# Mutating a nanobody against bacterial MutS

Target, the bacterial DNA mismatch repair protein MutS (possibly a single domain): MMNNIAKFLINGTLDLHTFHPSDVKALVPDYLIECKKIGIYDVRIIHGKGTGVLRGIVHSVLSELSYVAHFQLAGESEGAWGATLVTLKRIASP

Starting nanobody, numbered sequentially along the chain: QVQLQESGGGLVQAGGSLRLSCAASGSVTSLDSMGWYRQAPGKQREFVAISYGSFRFIAGSVKGRFTISRDNAKNTVYLQMNSLEPEDTAVYYCNVVDTVNNYWGQGTQVTVSA

All structures and effects described here are model predictions, and none has been checked by experiment.

## I50V/Y52R/A59L

The CDR2 combination I50V/Y52R/A59L was computed to be strongly unfavorable. In the starting nanobody, Ile50 rested on target Phe8, Tyr52 covered target Phe8, Leu9 and Ile10, and Ala59 just grazed target Asp23. The mutations shortened one side chain and put a charge on another beside a hydrophobic stretch, but without a reliable model of the complex their effects could not be separated.

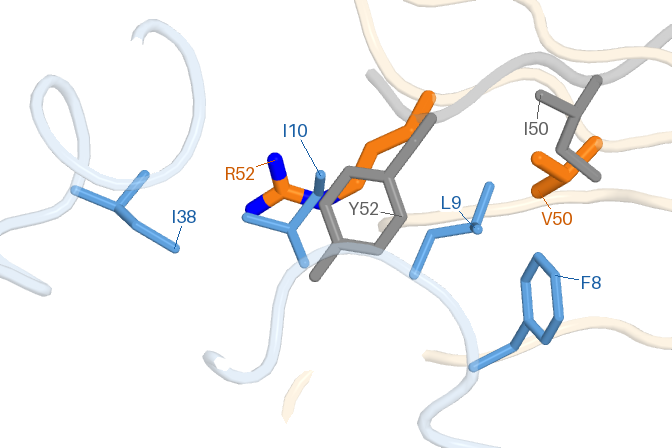
Y52R and I50V near target Phe8, Leu9, Ile10 and Ile38, with old side chains in gray, new ones in orange and target residues in blue. Dashes in these pictures mark polar contacts in a single prediction; the description keeps to bonds found in a majority of the models.

## Y52R

On its own, Y52R was predicted to be highly deleterious. Again no convincing binding mode emerged, so this mutation could have accounted for the previous result. Presumably the long, charged arginine was a poor match for the nonpolar surface of target Phe8, Leu9 and Ile10.

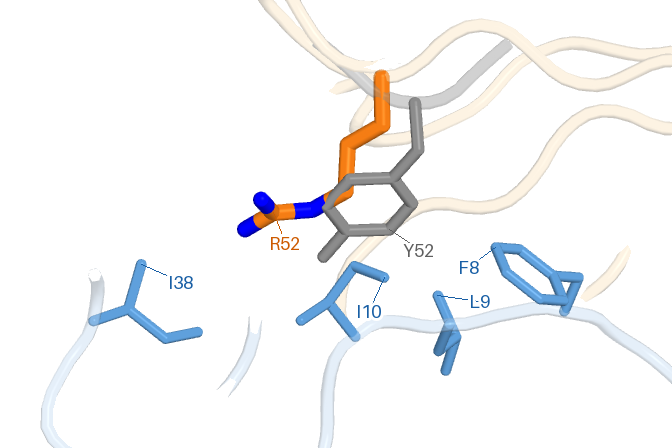
Y52R beside target Phe8, Leu9, Ile10 and Ile38.

## F55N/F57W/N102W

The calculation heavily disfavored F55N/F57W/N102W. In CDR2, Phe55 had bridged the target's loop residues Phe8 and Ile10 and its helical residues Asp30 and Glu34, while Phe57 lay along target Asp23, Ala26 and Leu27. Asn102, in CDR3, had touched target Lys7. The variant could not be placed with confidence, leaving the responsible mutation unknown.

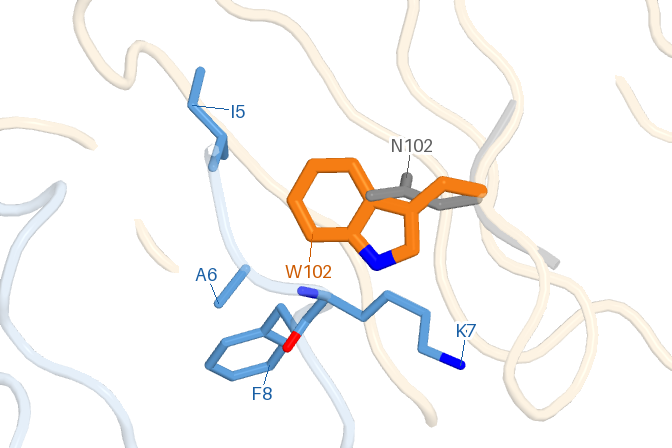
N102W overlaid on the earlier design's pose, with target Ile5, Ala6, Lys7 and Phe8.

## D32P/Y52G/A59L

D32P/Y52G/A59L was predicted to be very damaging and gave no dependable complex. Glycine removed the whole side chain that had covered target Phe8 through Ile10. Proline replaced CDR1 Asp32, a neighbor of target Leu9, and may have constrained that loop. Either change, or Leu59, could have contributed.

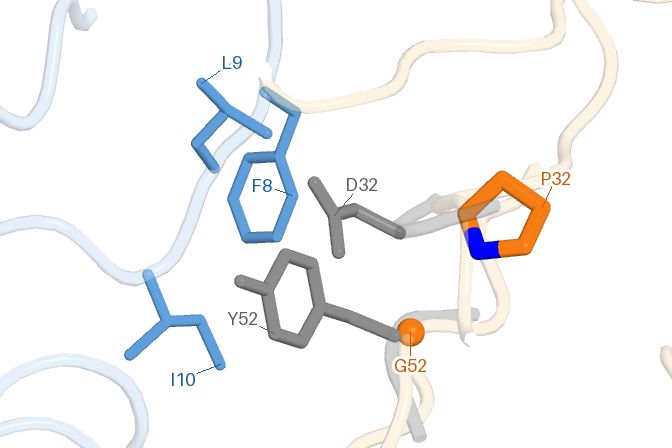
Y52G and D32P overlaid on the earlier design's pose, with target Phe8, Leu9 and Ile10.

## D32N/Y52F/F55L

The D32N/Y52F/F55L design was predicted to bind far more weakly. Phe52 and Leu55 kept their predecessors' partners, and binder Ser54 gained a hydrogen bond to target Glu34. However, Asn32 only brushed target Leu9, and binder Val100 lost its backbone hydrogen bond to target Lys7. These modest shifts did not readily explain so large a penalty.

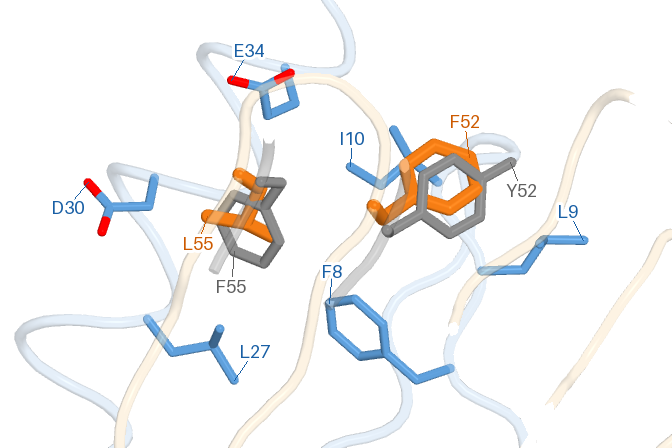
F55L and Y52F with target Phe8, Leu9, Ile10, Leu27, Asp30 and Glu34.

## N102R

N102R was predicted to be neutral and was not carried forward. Arginine stayed against target Lys7 and reached the backbone of target Ile5 with a hydrogen bond, while binder Thr99 lost its backbone hydrogen bond to Lys7. The gain and the loss may simply have canceled.

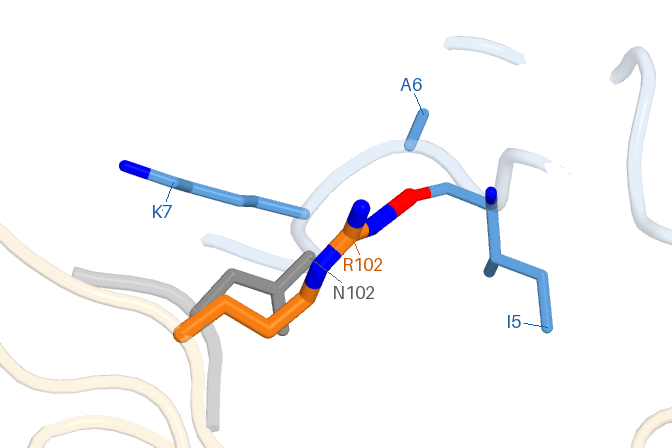
N102R next to target Ile5, Ala6 and Lys7.

## F55I

The single mutation F55I was computed to be very unfavorable, with no trustworthy model of the bound state. Isoleucine is hydrophobic too, but it is smaller and branches close to the backbone. The site between target Phe8, Ile10, Asp30 and Glu34 therefore seemed to need the reach or flat face of phenylalanine.

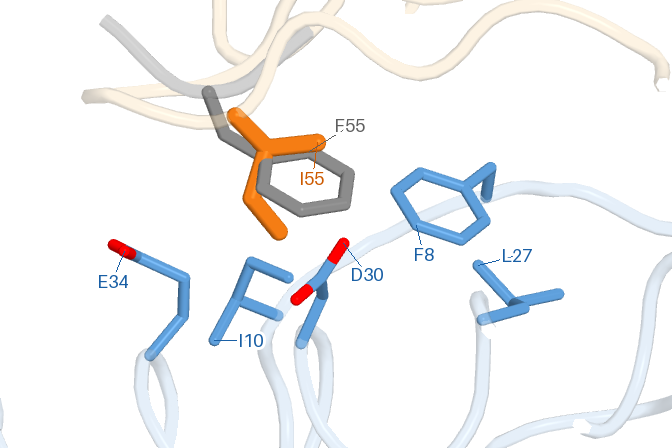
F55I amid target Phe8, Ile10, Leu27, Asp30 and Glu34.

## D32G/F57I

Much weaker binding was predicted for D32G/F57I. Gly32 had no stable contact with the target, and Ile57 retained target Leu27 but no longer reached Asp23 or Ala26. Binder Phe55 also lost target Ile10, and the Thr99 backbone bond to target Lys7 disappeared. Both smaller residues left the interface thinner, a plausible cause of the decline.

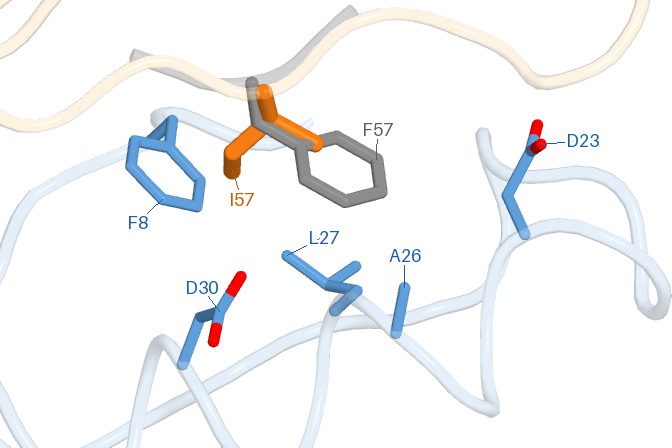
F57I with target Phe8, Asp23, Ala26, Leu27 and Asp30.

## F57I/N102W

F57I/N102W was strongly disfavored by the calculation. No reliable complex was available to show what replaced the contacts of Phe57 with the target helix or Asn102 with target Lys7. Suspicion fell on Ile57, shared with the preceding design, although it had not been tested alone.

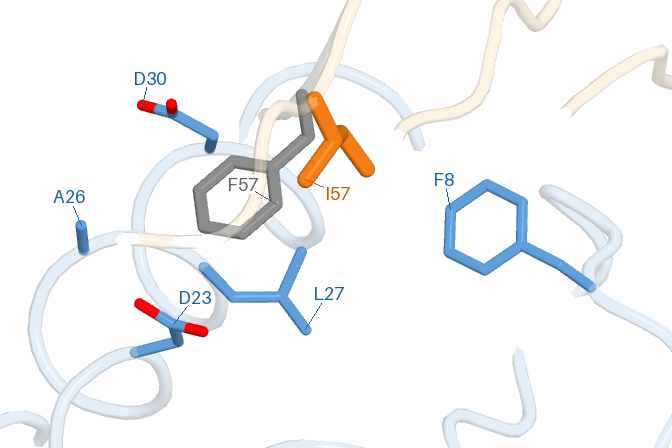
F57I overlaid on the earlier design's pose, with target Phe8, Asp23, Ala26, Leu27 and Asp30.

## F57R/A59R/N102E

The three charged mutations F57R/A59R/N102E were predicted to be severely deleterious. One might have expected salt bridges from the arginines to target Asp23 and from the glutamate to target Lys7, but the model found no credible binding mode. Nearby opposite charges apparently did not make up for what was lost, possibly the packing of the Phe57 ring.

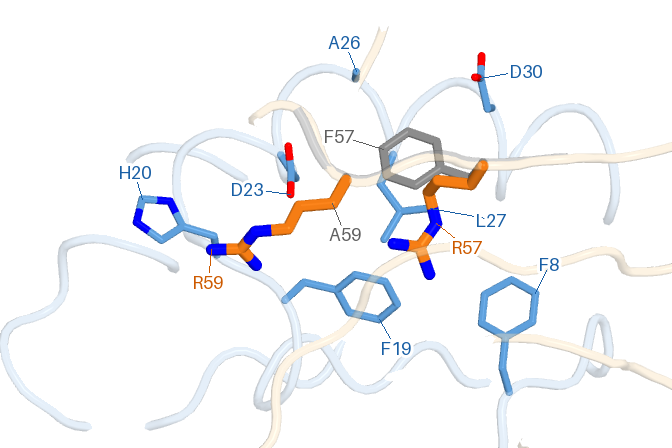
F57R and A59R overlaid on the earlier design's pose, with target Phe8, Phe19, His20, Asp23, Ala26, Leu27 and Asp30.

## N102W

N102W alone was predicted to be beneficial and became the working design. Where asparagine had touched only target Lys7, tryptophan spread across Ile5, Ala6 and Lys7, and framework Tyr37 picked up target Thr18. The broad indole probably buried enough surface to outweigh the loss of the Thr99 backbone bond to Lys7. This implicated the mutations at binder positions 55 and 57 in the earlier Trp102 designs.

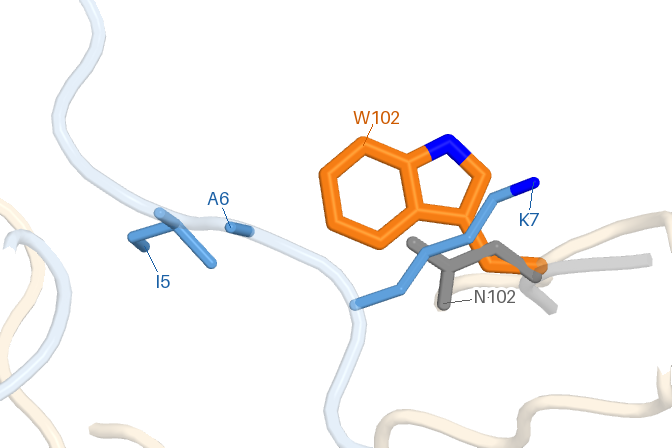
N102W alongside target Ile5, Ala6 and Lys7.

## D32Y/D98T

With D32Y/D98T added, the nanobody was predicted to bind more tightly, and both mutations joined the working design. Tyr32 lay against target Leu9 as aspartate had, CDR3 residue 98 still only skimmed that leucine, and framework Trp104 gained target Met2. Removing two carboxylates from beside a hydrophobic residue may have helped, but neither mutation could be credited individually.

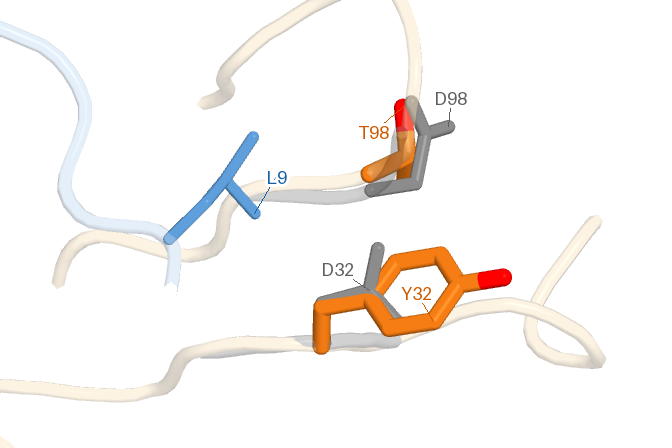
D32Y and D98T with target Leu9.

## I50Y/F57W/W102F

Against the new working design, I50Y/F57W/W102F was computed to be highly unfavorable and could not be positioned reliably. It enlarged the side chains facing target Phe8 and the target helix while shrinking the ring over target Ile5 through Lys7. Crowding, lost coverage or both could have been responsible.

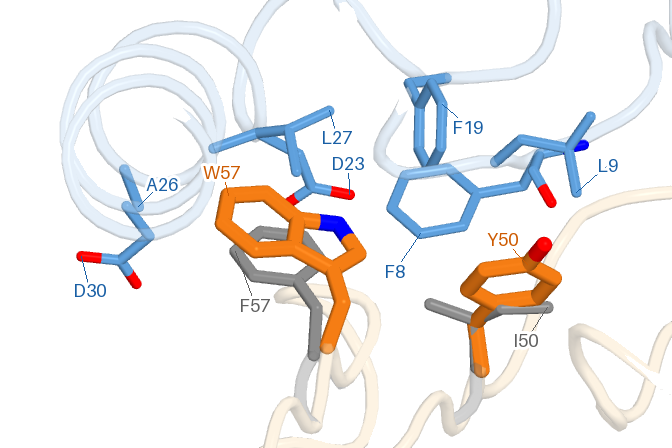
F57W and I50Y overlaid on the earlier design's pose, with target Phe8, Leu9, Phe19, Asp23, Ala26, Leu27 and Asp30.

## A59N/V100E

A59N/V100E was predicted to be deleterious. Asn59 made only glancing contact with target His20 and Asp23. Glu100 lost the backbone hydrogen bond that valine had made to target Lys7 and hardly touched that residue, despite its opposite charge. Binder Ile50 gained target Phe19, but binder Ser33 stopped packing against target Phe8, suggesting a looser hold on the target's N-terminal segment.

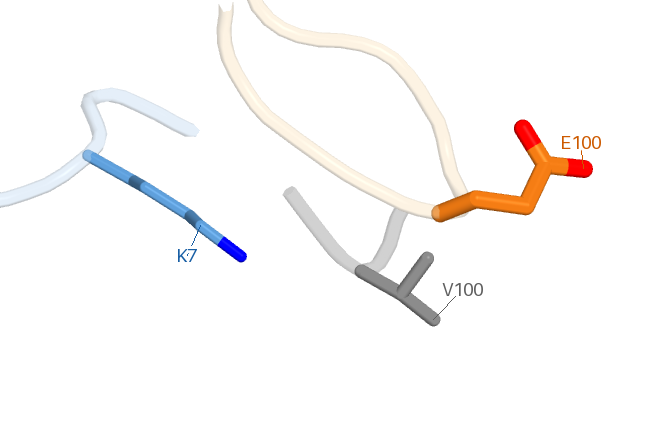
V100E near target Lys7.

## F55L/A59V

F55L/A59V was predicted to be severely damaging, and no well-defined complex resulted. Valine added bulk near target Asp23, while leucine removed the ring spanning target Phe8, Ile10, Asp30 and Glu34. Given F55I, the missing ring was the likelier cause.

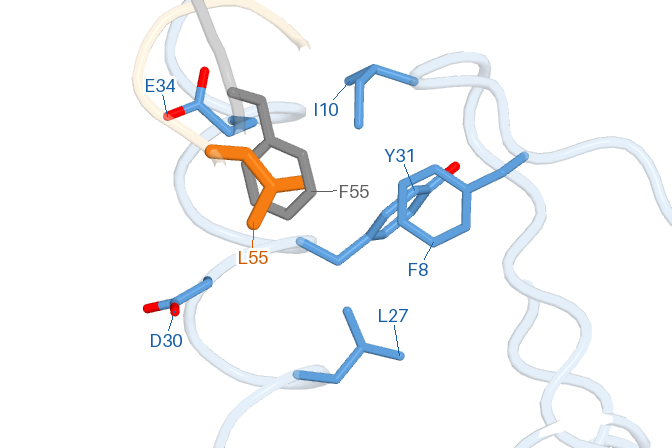
F55L with target Phe8, Ile10, Leu27, Asp30, Tyr31 and Glu34.

## A59H

The calculation disfavored A59H. Histidine packed against and hydrogen-bonded to both target His20 and Asp23, far more than alanine had offered, while framework Arg45 lost target Met2. The contacts did not clearly explain the outcome. Perhaps the new polar bonds failed to repay the cost of displacing water.

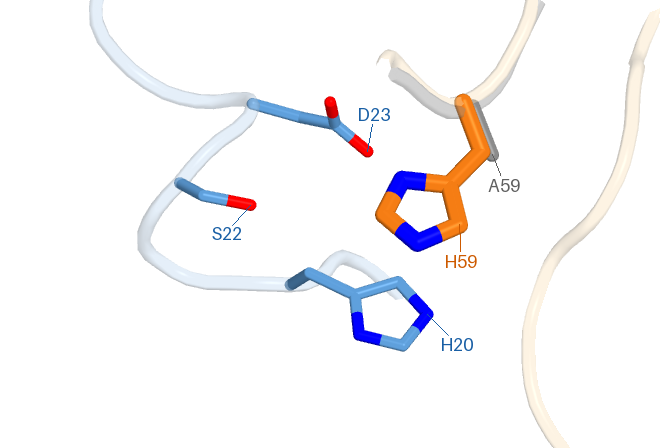
A59H beside target His20, Ser22 and Asp23.

## V28I/L31S/Y52Q

V28I/L31S/Y52Q was computed to be favorable, and all three mutations entered the working design. In CDR1, residue 28 stayed clear of the target, and Ser31 came just within reach of target Leu9. Gln52 gave up tyrosine's packing on target Phe8 and Leu9 but kept Ile10 and hydrogen-bonded to its backbone. Binder Val97 gained target Phe8, while Tyr32 lost Leu9. A neutral amide may have suited the exposed backbone where arginine had not, though Y52Q was never tested alone.

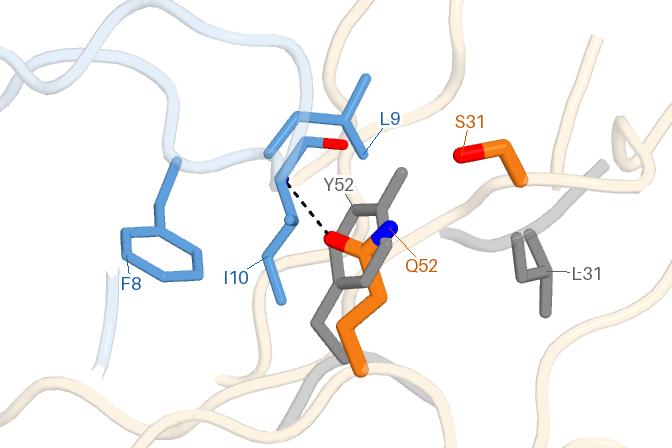
Y52Q and L31S with target Phe8, Leu9 and Ile10.

## S33R/I50L/T98W

S33R/I50L/T98W was heavily disfavored by the calculation and yielded no credible complex. CDR1 Ser33 had packed against target Phe8 and hydrogen-bonded to its backbone, a close approach probably unsuited to arginine. Reshaping residue 50 beside that same phenylalanine, or placing tryptophan near target Leu9, could also have contributed.

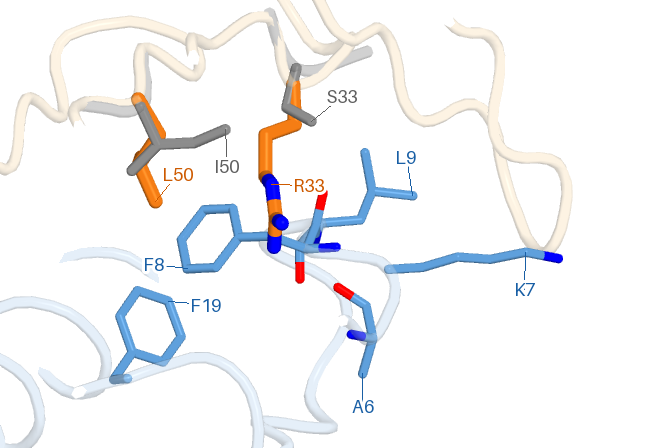
S33R and I50L overlaid on the earlier design's pose, with target Ala6, Lys7, Phe8, Leu9 and Phe19.

## S31I/Q52Y/W102D

Far weaker binding was predicted for S31I/Q52Y/W102D. Ile31 lost touch with target Leu9, and Tyr52 regained its original packing but gave up the bond to target Ile10. Asp102 kept only target Lys7, whereas tryptophan had also covered Met1, Ile5 and Ala6. Framework Gln44 and Arg45 both lost target Asn4, and Val97 lost target Phe8. Losing the indole plausibly loosened the target's N-terminus, although the three effects were not separated.

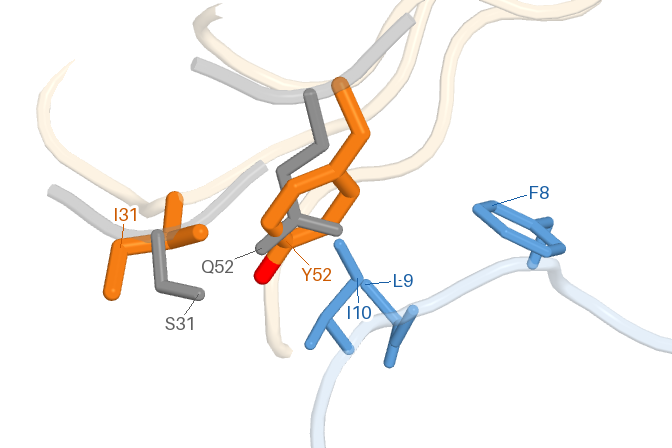
Q52Y and S31I with target Phe8, Leu9 and Ile10.

## The final design

The best design carried V28I/L31S/D32Y/Y52Q/D98T/N102W and was predicted to bind far more tightly than the starting nanobody, with a confidently modeled interface.

Final sequence: QVQLQESGGGLVQAGGSLRLSCAASGSITSSYSMGWYRQAPGKQREFVAISQGSFRFIAGSVKGRFTISRDNAKNTVYLQMNSLEPEDTAVYYCNVVTTVNWYWGQGTQVTVSA

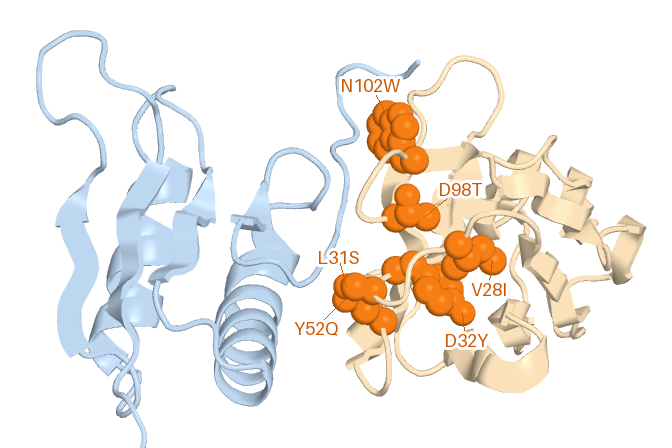
The whole final complex, with the target in pale blue, the binder in pale orange and side chains that differ from the start as orange spheres.

## What this target wants from a binder

The predictions favored a binder that gripped both the target's N-terminal loop and its nearby helical surface. That meant phenylalanine at binder position 55, bridging the two, and at 57, along target Asp23, Ala26 and Leu27. Tryptophan at 102 covered target Ile5 through Lys7 and was the only individually isolated gain. Binder Ser33, Ile50 and Val97 surrounded target Phe8, with Tyr37, Gln44, Arg45, Phe47, Gly60 and Trp104 supplying framework contacts. Glutamine at 52 and uncharged Tyr32 and Thr98 were favored within combinations.

The calculations argued against replacing either CDR2 phenylalanine, putting arginine at 52 or enlarging Ala59. Designs with acidic residues at 100 or 102 also fared poorly despite the nearby target Lys7, so the predictions favored well-fitted packing and backbone hydrogen bonds over simple charge matching.